What a minibinder needs against a bacterial DNA-binding helix-turn-helix protein

The target is a DNA-binding helix-turn-helix protein from Bacteria.

Target sequence: MTNKNDCGKLKLTKKEEGEILNNRIEEYRKPLGLSQHRLGKKIGISRVSINKIETGKTIPTLKIANDIANALGVCMYQIFDLDGTGEYRCNNCDCGYS

Starting binder, an 86-residue minibinder: SPDSLRVSVEYLSQDRAIISLADRRRGRDYRALVELEGGRIRFGMLARREGDGEPEPIPFSSASLAARKALRAAARRVAREMLARQ

Predicted starting complex, target first:
């Protein structure tokens, strides 16, 4: 009953504190010459939304994360730290260029 | 050896860089994101731009033989420089 999680609305506002989905969106869009605006246009979301995702203020939906990955020509594991290790490895991509 | 190929490097971190390769004779540019991991360097992505067009991601195998050789040579130099800094 006195569970601090009962303040779910506060937890949602506190969710931004310390909750970050690290990503490499900027690094992968640089070789393509894509601004946040241009990337947003490619996938149908606003520049503000891209910026919030890129800076870690918003965790994207699975669909949006996948759309970003497809627009950058890479898999989501290369862009988002999905396993929390900071390695950004997609084991299935090891066969990419031989 | 392709005299038309110019290479430059932009370091993003201790283990990531962008290699740019300009092919002036053919009017195309390449940009590769490379990463040093476990003492080895790998290509995270490769983009190609034709003329003044939009850069597009391409598979490494789609680059010309000359471009691939130049990119690999540059990646080896980048790897050596990154390792020397660590």
């Amino acid at each position: 009953m006195t569970n601090k999680n009962d303040c779910g609305k506060l937890k949602l506002t506190k969710k931004e504190e310390g909750e970050i989905l690290n990503n490499r969106i900027e690094e992968y869009r640089k070789p393509l010459g894509l601004s946040q605006h241009r990337l947003g246009k490619k996938i149908g979301i606003s520049r503000v939304s891209i910026n919030k995702i890129e800076t870690g203020k918003t965790i994207p939906t699975l669909k949006i994360a996948n759309d970003i990955a497809n627009a950058l020509g890479v898999c989501m594991y290369q862009i988002f730290d999905l396993d929390g290790t900071g390695e950004y490895r997609c084991n299935n991509c090891d066969c990419g260029y031989s | 050896s392709p005299d038309s190929l110019r290479v430059s490097v932009e370091y993003l971190s201790q283990d990531r860089a962008i290699i740019s390769l300009a092919d002036r004779r053919r009017g195309r540019d390449y940009r590769a994101l490379v990463e040093l991991e476990g003492g080895r360097i790998r290509f995270g992505m490769l983009a190609r731009r034709e003329g003044d067009g939009e850069p597009e991601p391409i598979p490494f195998s789609s680059a010309s033989l000359a471009a691939r050789k130049a990119l690999r040579a540059a990646a080896r130099r980048v790897a050596r420089e990154m390792l020397a800094r660590q």

Every structure and every change in binding described here is the output of a computational model; nothing was measured in the laboratory.

1. The first variant changes the starting design at two places: E10->D in strand 1 and E56->A in a loop. Predicted affinity is lower, so the starting design remains the running best. In it, E10 forms a salt bridge with the target's K30, while E56 only grazes the target's L32. The model settles on no reliable pose for the variant, so the new contacts cannot be read. Aspartate keeps the negative charge but is shorter, and may reach K30 less well; the pair does not show which replacement matters.

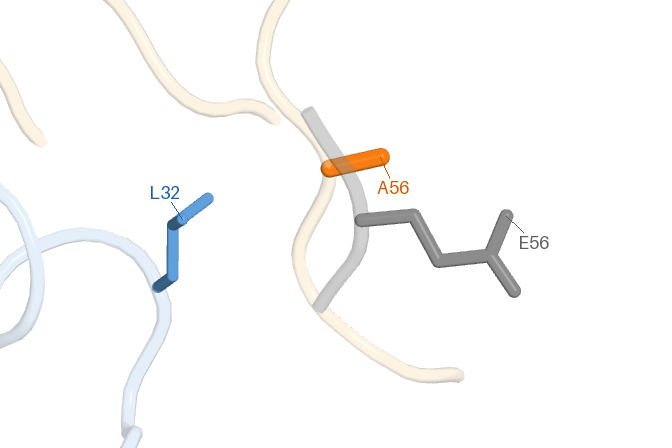
Close-up of E56->A, with the old side chain in gray, the new one in orange and the target's L32 in blue. These views use one predicted model apiece and draw its polar contacts as dashes; the discussion ignores those that don't recur across predictions.

2. This variant combines E37->D, at the end of strand 3, with G38->R in the loop that follows. Predicted affinity is higher, and the variant becomes the running best. E37 pairs with the target's R89 but also lies near its E87, a like charge. D37 keeps the salt bridge and is no longer listed near E87, which may be part of the gain. R38, where glycine made no steady contact, now sits near R89, a like charge that would not obviously help. The two effects are not separated.

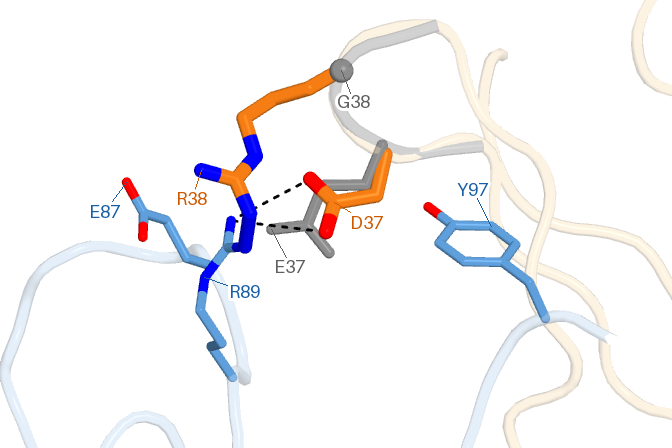
Close-up of E37->D and G38->R, with the target's E87, R89 and Y97.

3. Next come R31->L in strand 3 and, again in the loop, E56->D. The pair is predicted to destabilize the complex strongly, and the running best is kept. There, R31 lies against the target's P31, and E56 makes only a marginal contact with L32. With the replacements, the modelled pose is too uncertain to interpret. Leucine is nonpolar, as proline is, but it lacks arginine's positive charge, and that loss may be what hurts.

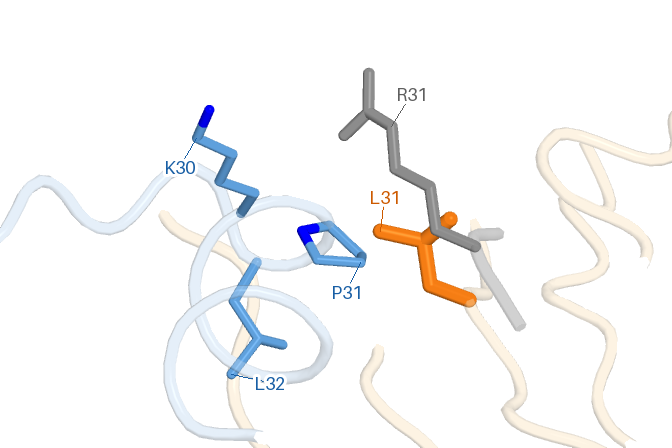
Close-up of R31->L, with the target's K30, P31 and L32.

4. R31 changes again, this time to valine, together with R38->D in the neighboring loop. Predicted affinity is much lower, and the variant is set aside. R31 had been resting on the target's P31, and R38 had been near the target's R89. Once more the model offers no dependable pose. Valine is smaller than arginine and uncharged, so it may cover P31 poorly. Aspartate could in principle attract R89, yet no such contact can be confirmed, and the pair leaves the blame unassigned.

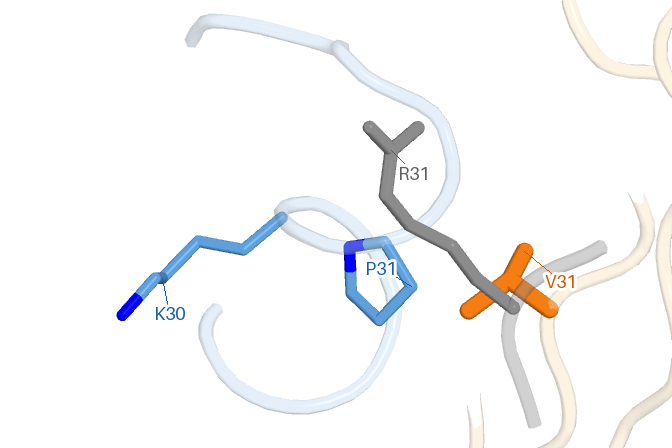
Close-up of R31->V, with the target's K30 and P31.

5. Here M45->Y in strand 4 is joined by E54->W in a loop. The complex is predicted to be far less stable, so the running best does not change. M45 fills a mostly nonpolar patch formed by the target's Y28, P31 and L32, while E54 makes a salt bridge with its R38. No trustworthy pose emerges for the variant. Tryptophan cannot replace the charge pairing of E54, and tyrosine is bulkier than methionine; either could contribute.

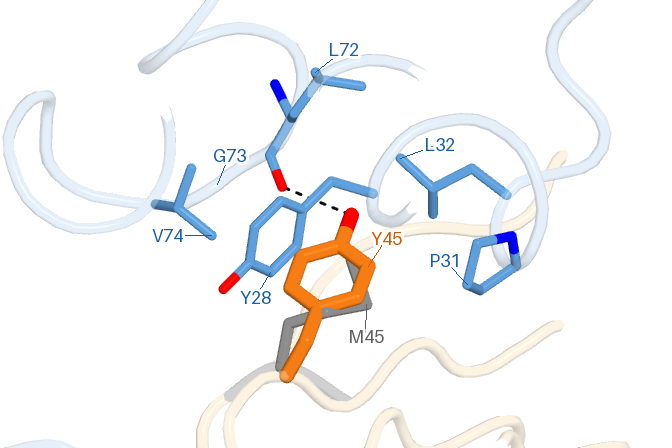
Close-up of M45->Y, with the target's Y28, P31, L32, L72, G73 and V74.

6. A single replacement, A47->F in strand 4, is tried alone. It is predicted to destabilize the complex greatly, and it is not carried forward. A47 is a small side chain resting against the target's P31. With phenylalanine the model no longer commits to a pose. Because nothing else changes, the loss belongs to this position, and the likeliest reason is size: a large ring may not fit where a methyl group did.

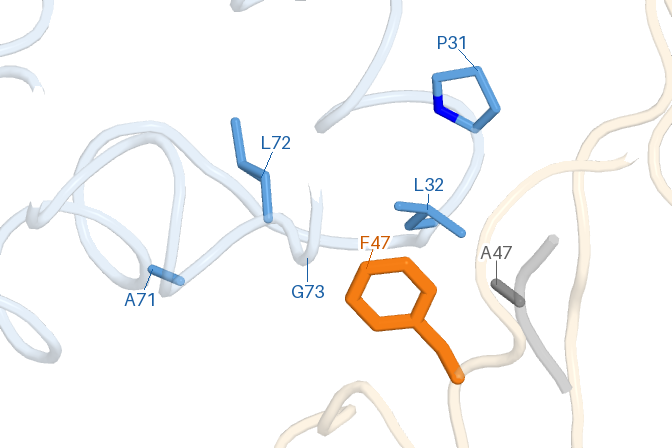
Close-up of A47->F, with the target's P31, L32, A71, L72 and G73.

7. This variant pairs D29->V in strand 3 with P55->A in a loop. Predicted affinity is higher, and both replacements enter the running best. Position 29 makes no steady contact with the target before or after. Position 55 touches the target's L32 either way. The visible difference is next door, where the binder's E54 gains a salt bridge with the target's K42. That added pairing of opposite charges may explain the gain, though neither replacement can be credited alone.

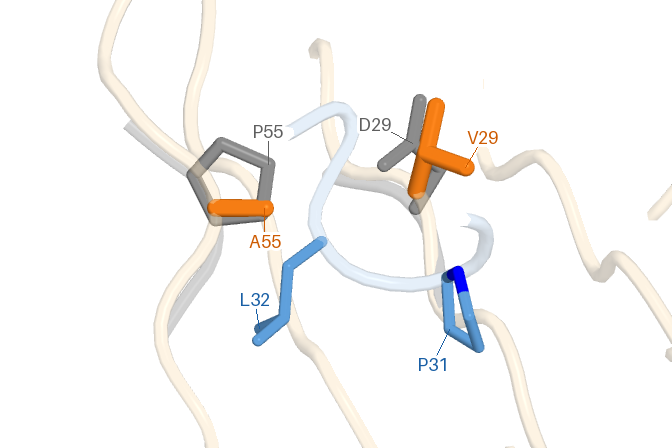
Close-up of P55->A and D29->V, with the target's P31 and L32.

8. G44->L, in strand 4, is made alone. The leucine is predicted to stabilize the complex, and this variant is the new running best. G44 already makes a hydrogen bond through its backbone to the target's Q78, and L44 retains it. What leucine adds is a nonpolar side chain lying against the target's Y28. Nearby, L33 now touches the target's E27 and M45 reaches V74. The extra buried nonpolar surface is a reasonable explanation.

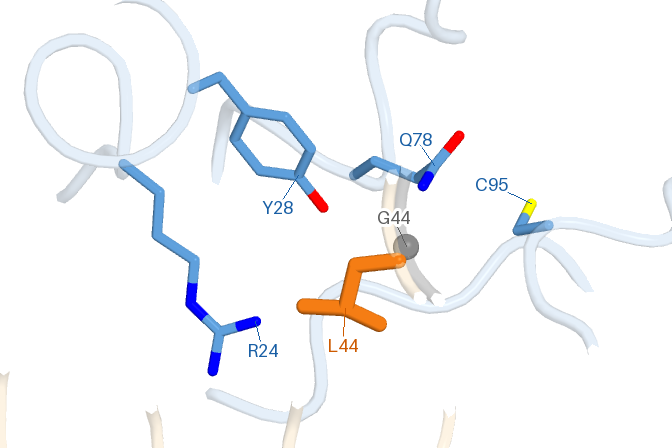
Close-up of G44->L, with the target's R24, Y28, Q78 and C95.

9. Two replacements away from the main contacts follow: E56->R in the loop and A74->V in helix 1. Predicted affinity is essentially unchanged, and the running best stays as it is. R56 makes the same marginal contact with the target's L32 that E56 did, and position 74 has no steady contact in either version. With so little altered at the interface, a flat result is unsurprising.

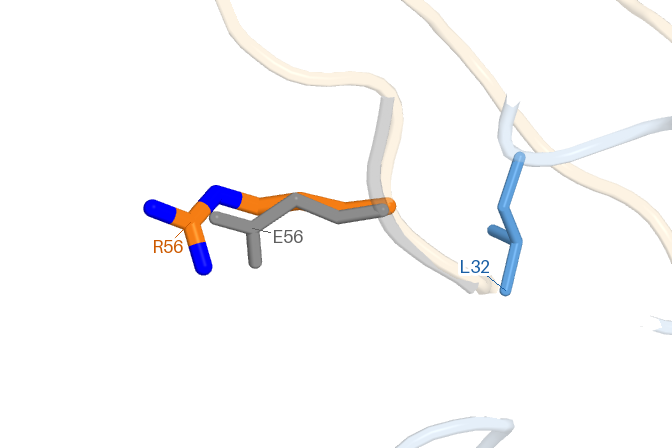
Close-up of E56->R, with the target's L32.

10. R31 is now replaced by tryptophan, with no other change. Predicted affinity is lower, and the arginine is kept. W31 still lies against the target's P31, so contact with the proline is not enough by itself. Elsewhere, the binder's E54 loses its salt bridge with the target's K42. Tryptophan is large but uncharged, and the missing positive charge may be part of the cost; the contacts do not settle it.

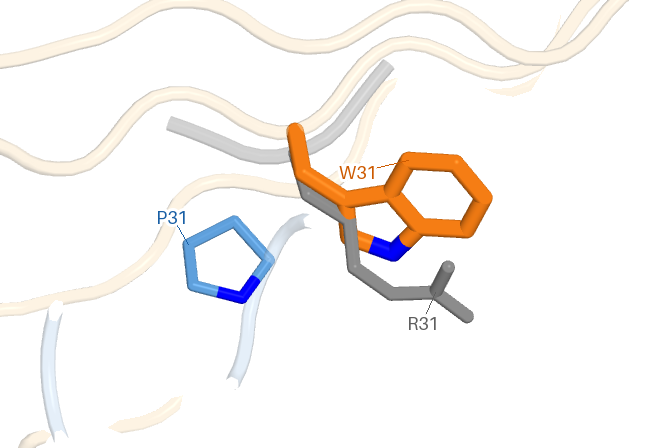
Close-up of R31->W, with the target's P31.

11. E10->R in strand 1 and F43->M in strand 4 are made together. The complex is predicted to be much less stable, and neither replacement is retained. E10 had a salt bridge with the target's K30; R10 instead places a like charge beside it. F43 had been stacked against the target's Y97, whereas M43 makes only slight contact with G96. M45 also loses V74. Repulsion at K30 and the loss of an aromatic side chain are both plausible causes, and this pair cannot weigh them.

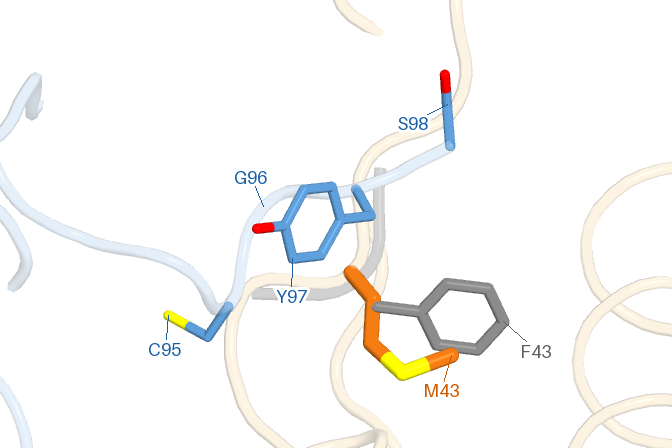
Close-up of F43->M, with the target's C95, G96, Y97 and S98.

12. F43 is replaced again, now by tryptophan, alongside E56->R. Predicted affinity barely moves, and the running best is retained. W43 keeps its contact with the target's Y97, as one aromatic side chain standing in for another might. R56 still just brushes L32. The binder's R42 turns toward the target, touching R89 and hydrogen-bonding through its side chain to the backbone of Y88, but it also nears R24, a like charge. M45 loses V74 and P57 loses G73, so gains and losses may cancel.

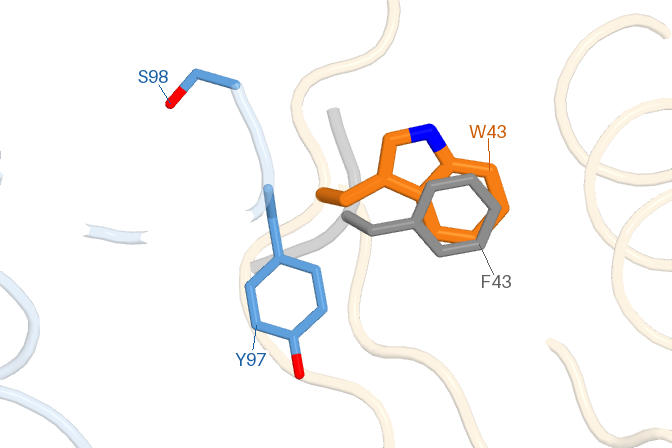
Close-up of F43->W, with the target's Y97 and S98.

13. This variant carries L12->K in strand 1 and A47->V in strand 4. Predicted affinity is far lower, and the running best stands. The binder shifts on the target. L12 had rested on the target's E27, but K12 merely grazes P31; A47 had touched P31 and L32, and V47 only skims L32. The salt bridge from E10 to K30 disappears, as do the contacts of R16 with E27 and I18 with K30, although R16 is not reported to lose its salt bridge. Valine's extra size at position 47 may contribute, but the pair is not resolved.

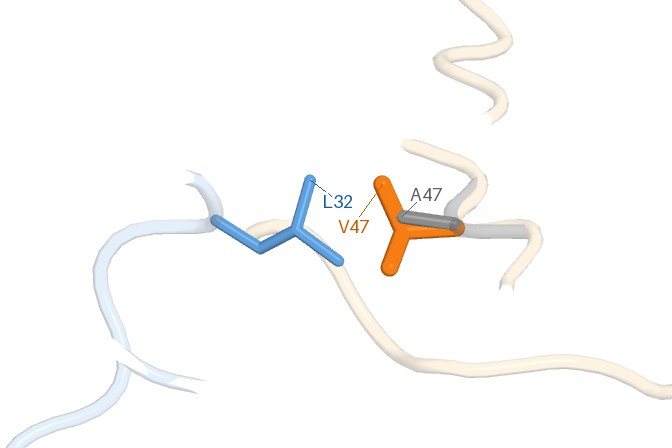
Close-up of A47->V, the old binder laid onto the new pose, with the target's L32.

14. R42->P in strand 4 comes with E56->W in the loop. The pair is predicted to destabilize the complex severely, and it is dropped. The binding pose shifts again. R42 had been near the target's R89; P42 scarcely meets Q78. W56 gains contact with the target's R38 and K41, and R16 and E35 form new hydrogen bonds with E27's backbone and with Y28. Yet E10 loses K30, and L12 moves from E27 to P31. Proline is rigid and suits a strand poorly, which may outweigh the new contacts.

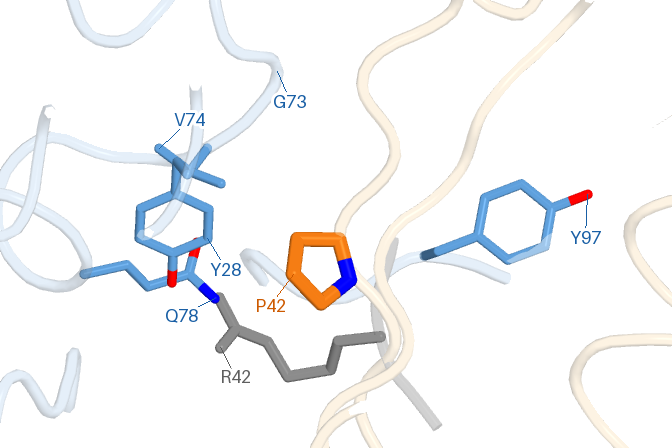
Close-up of R42->P, the old binder laid onto the new pose, with the target's Y28, G73, V74, Q78 and Y97.

15. F43->W is now tested alone. Predicted affinity is about the same, and phenylalanine stays in the running best. This time the tryptophan rests on the target's S98 rather than Y97. R42 comes near the target's R24, a like charge, and M45 loses V74. A large aromatic side chain seems to be tolerated here, even when its exact partner changes.

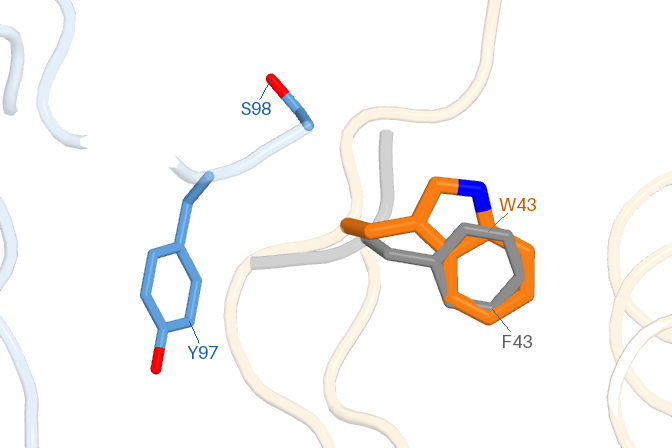
Close-up of F43->W, with the target's Y97 and S98.

16. E35->Y in strand 3 is also a lone replacement. Predicted affinity is lower, so the glutamate remains. E35 forms a salt bridge with the target's R24; Y35 finds no steady partner. L12 also loses its contact with E27, while P57 gains one with L72. Tyrosine has no negative charge to offer R24, which is the simplest explanation for the loss.

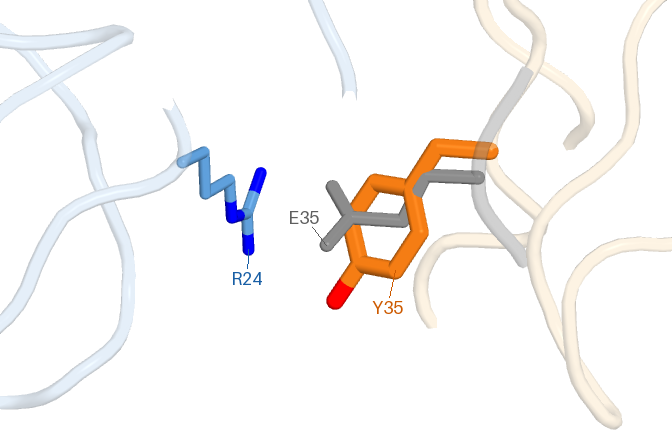
Close-up of E35->Y, with the target's R24.

17. S4->G, in a loop near the start of the chain, is paired with E56->R. The prediction is nearly level with the running best, which is left unaltered. Position 4 has no steady contact with the target as serine or as glycine, and R56 keeps the same faint contact with L32. The interface offers no reason to expect a shift.

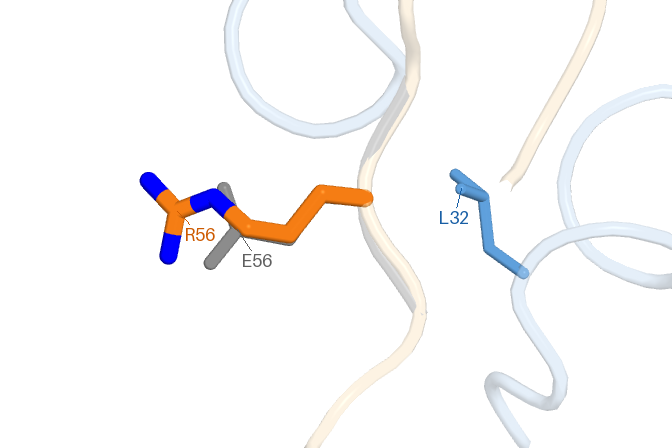
Close-up of E56->R, with the target's L32.

18. The variant here joins R38->W in the loop to M45->Q in strand 4. It is predicted to destabilize the complex severely, and the running best is unchanged. R38 had been near the target's R89; W38 has no steady partner. Q45 gains side-chain hydrogen bonds to the backbone of Y28 and L72 and still touches Y28, L32 and V74, but it loses P31. E10 also loses K30, and both L12 and R16 lose contact with E27. A polar side chain in a largely nonpolar patch may be costly, though R38->W could share the blame.

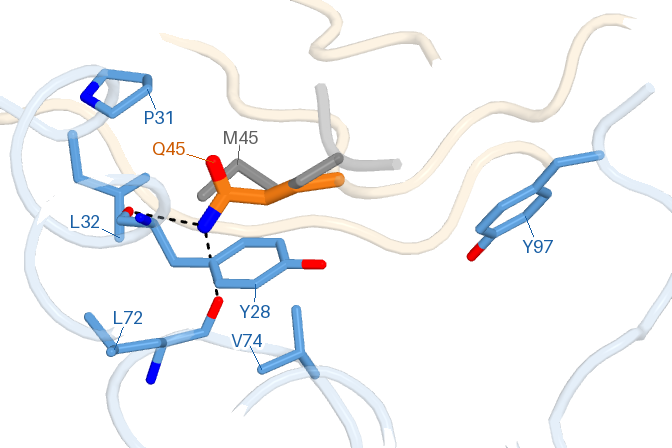
Close-up of M45->Q, with the target's Y28, P31, L32, L72, V74 and Y97.

The overall best is therefore the variant with G44->L, which also carries E37->D, G38->R, D29->V and P55->A. Its predicted affinity is much higher than that of the starting design.

Final binder: SPDSLRVSVEYLSQDRAIISLADRRRGRVYRALVELDRGRIRFLMLARREGDGEAEPIPFSSASLAARKALRAAARRVAREMLARQ

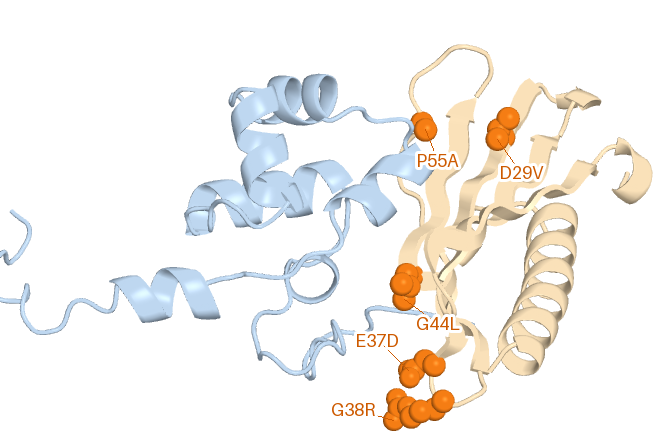
The whole final complex, with the target in pale blue, the binder in pale orange and the side chains that differ from the start as orange spheres.

What this target wants, as far as the predictions show, is a nonpolar center ringed by matched charges. The center is the target's Y28, P31 and L32. The predictions favor leucine at binder position 44, methionine at 45 and a small alanine at 47. Phenylalanine at 47 is strongly disfavored on its own; valine there, and tyrosine or glutamine at 45, fail only in pairs, so those warnings are less certain.

Around that center, the predictions favor acids facing the target's basic residues: E35 toward R24, with direct support from a lone replacement, and E10 toward K30, D37 toward R89 and E54 toward R38 and K42, with support that is less direct. Arginine is the best choice tried at position 31, where leucine, valine and tryptophan all do worse, although only tryptophan was tested alone. At 43, phenylalanine and tryptophan perform alike, so an aromatic side chain is a sensible choice; methionine fares badly, but alongside a charge reversal at 10.

Position 56 accepts arginine with little effect, and is a poor place to look for large gains. The predictions advise against bulk at 47, lost or reversed charge at the salt bridges and, more tentatively, proline at 42 or lysine at 12.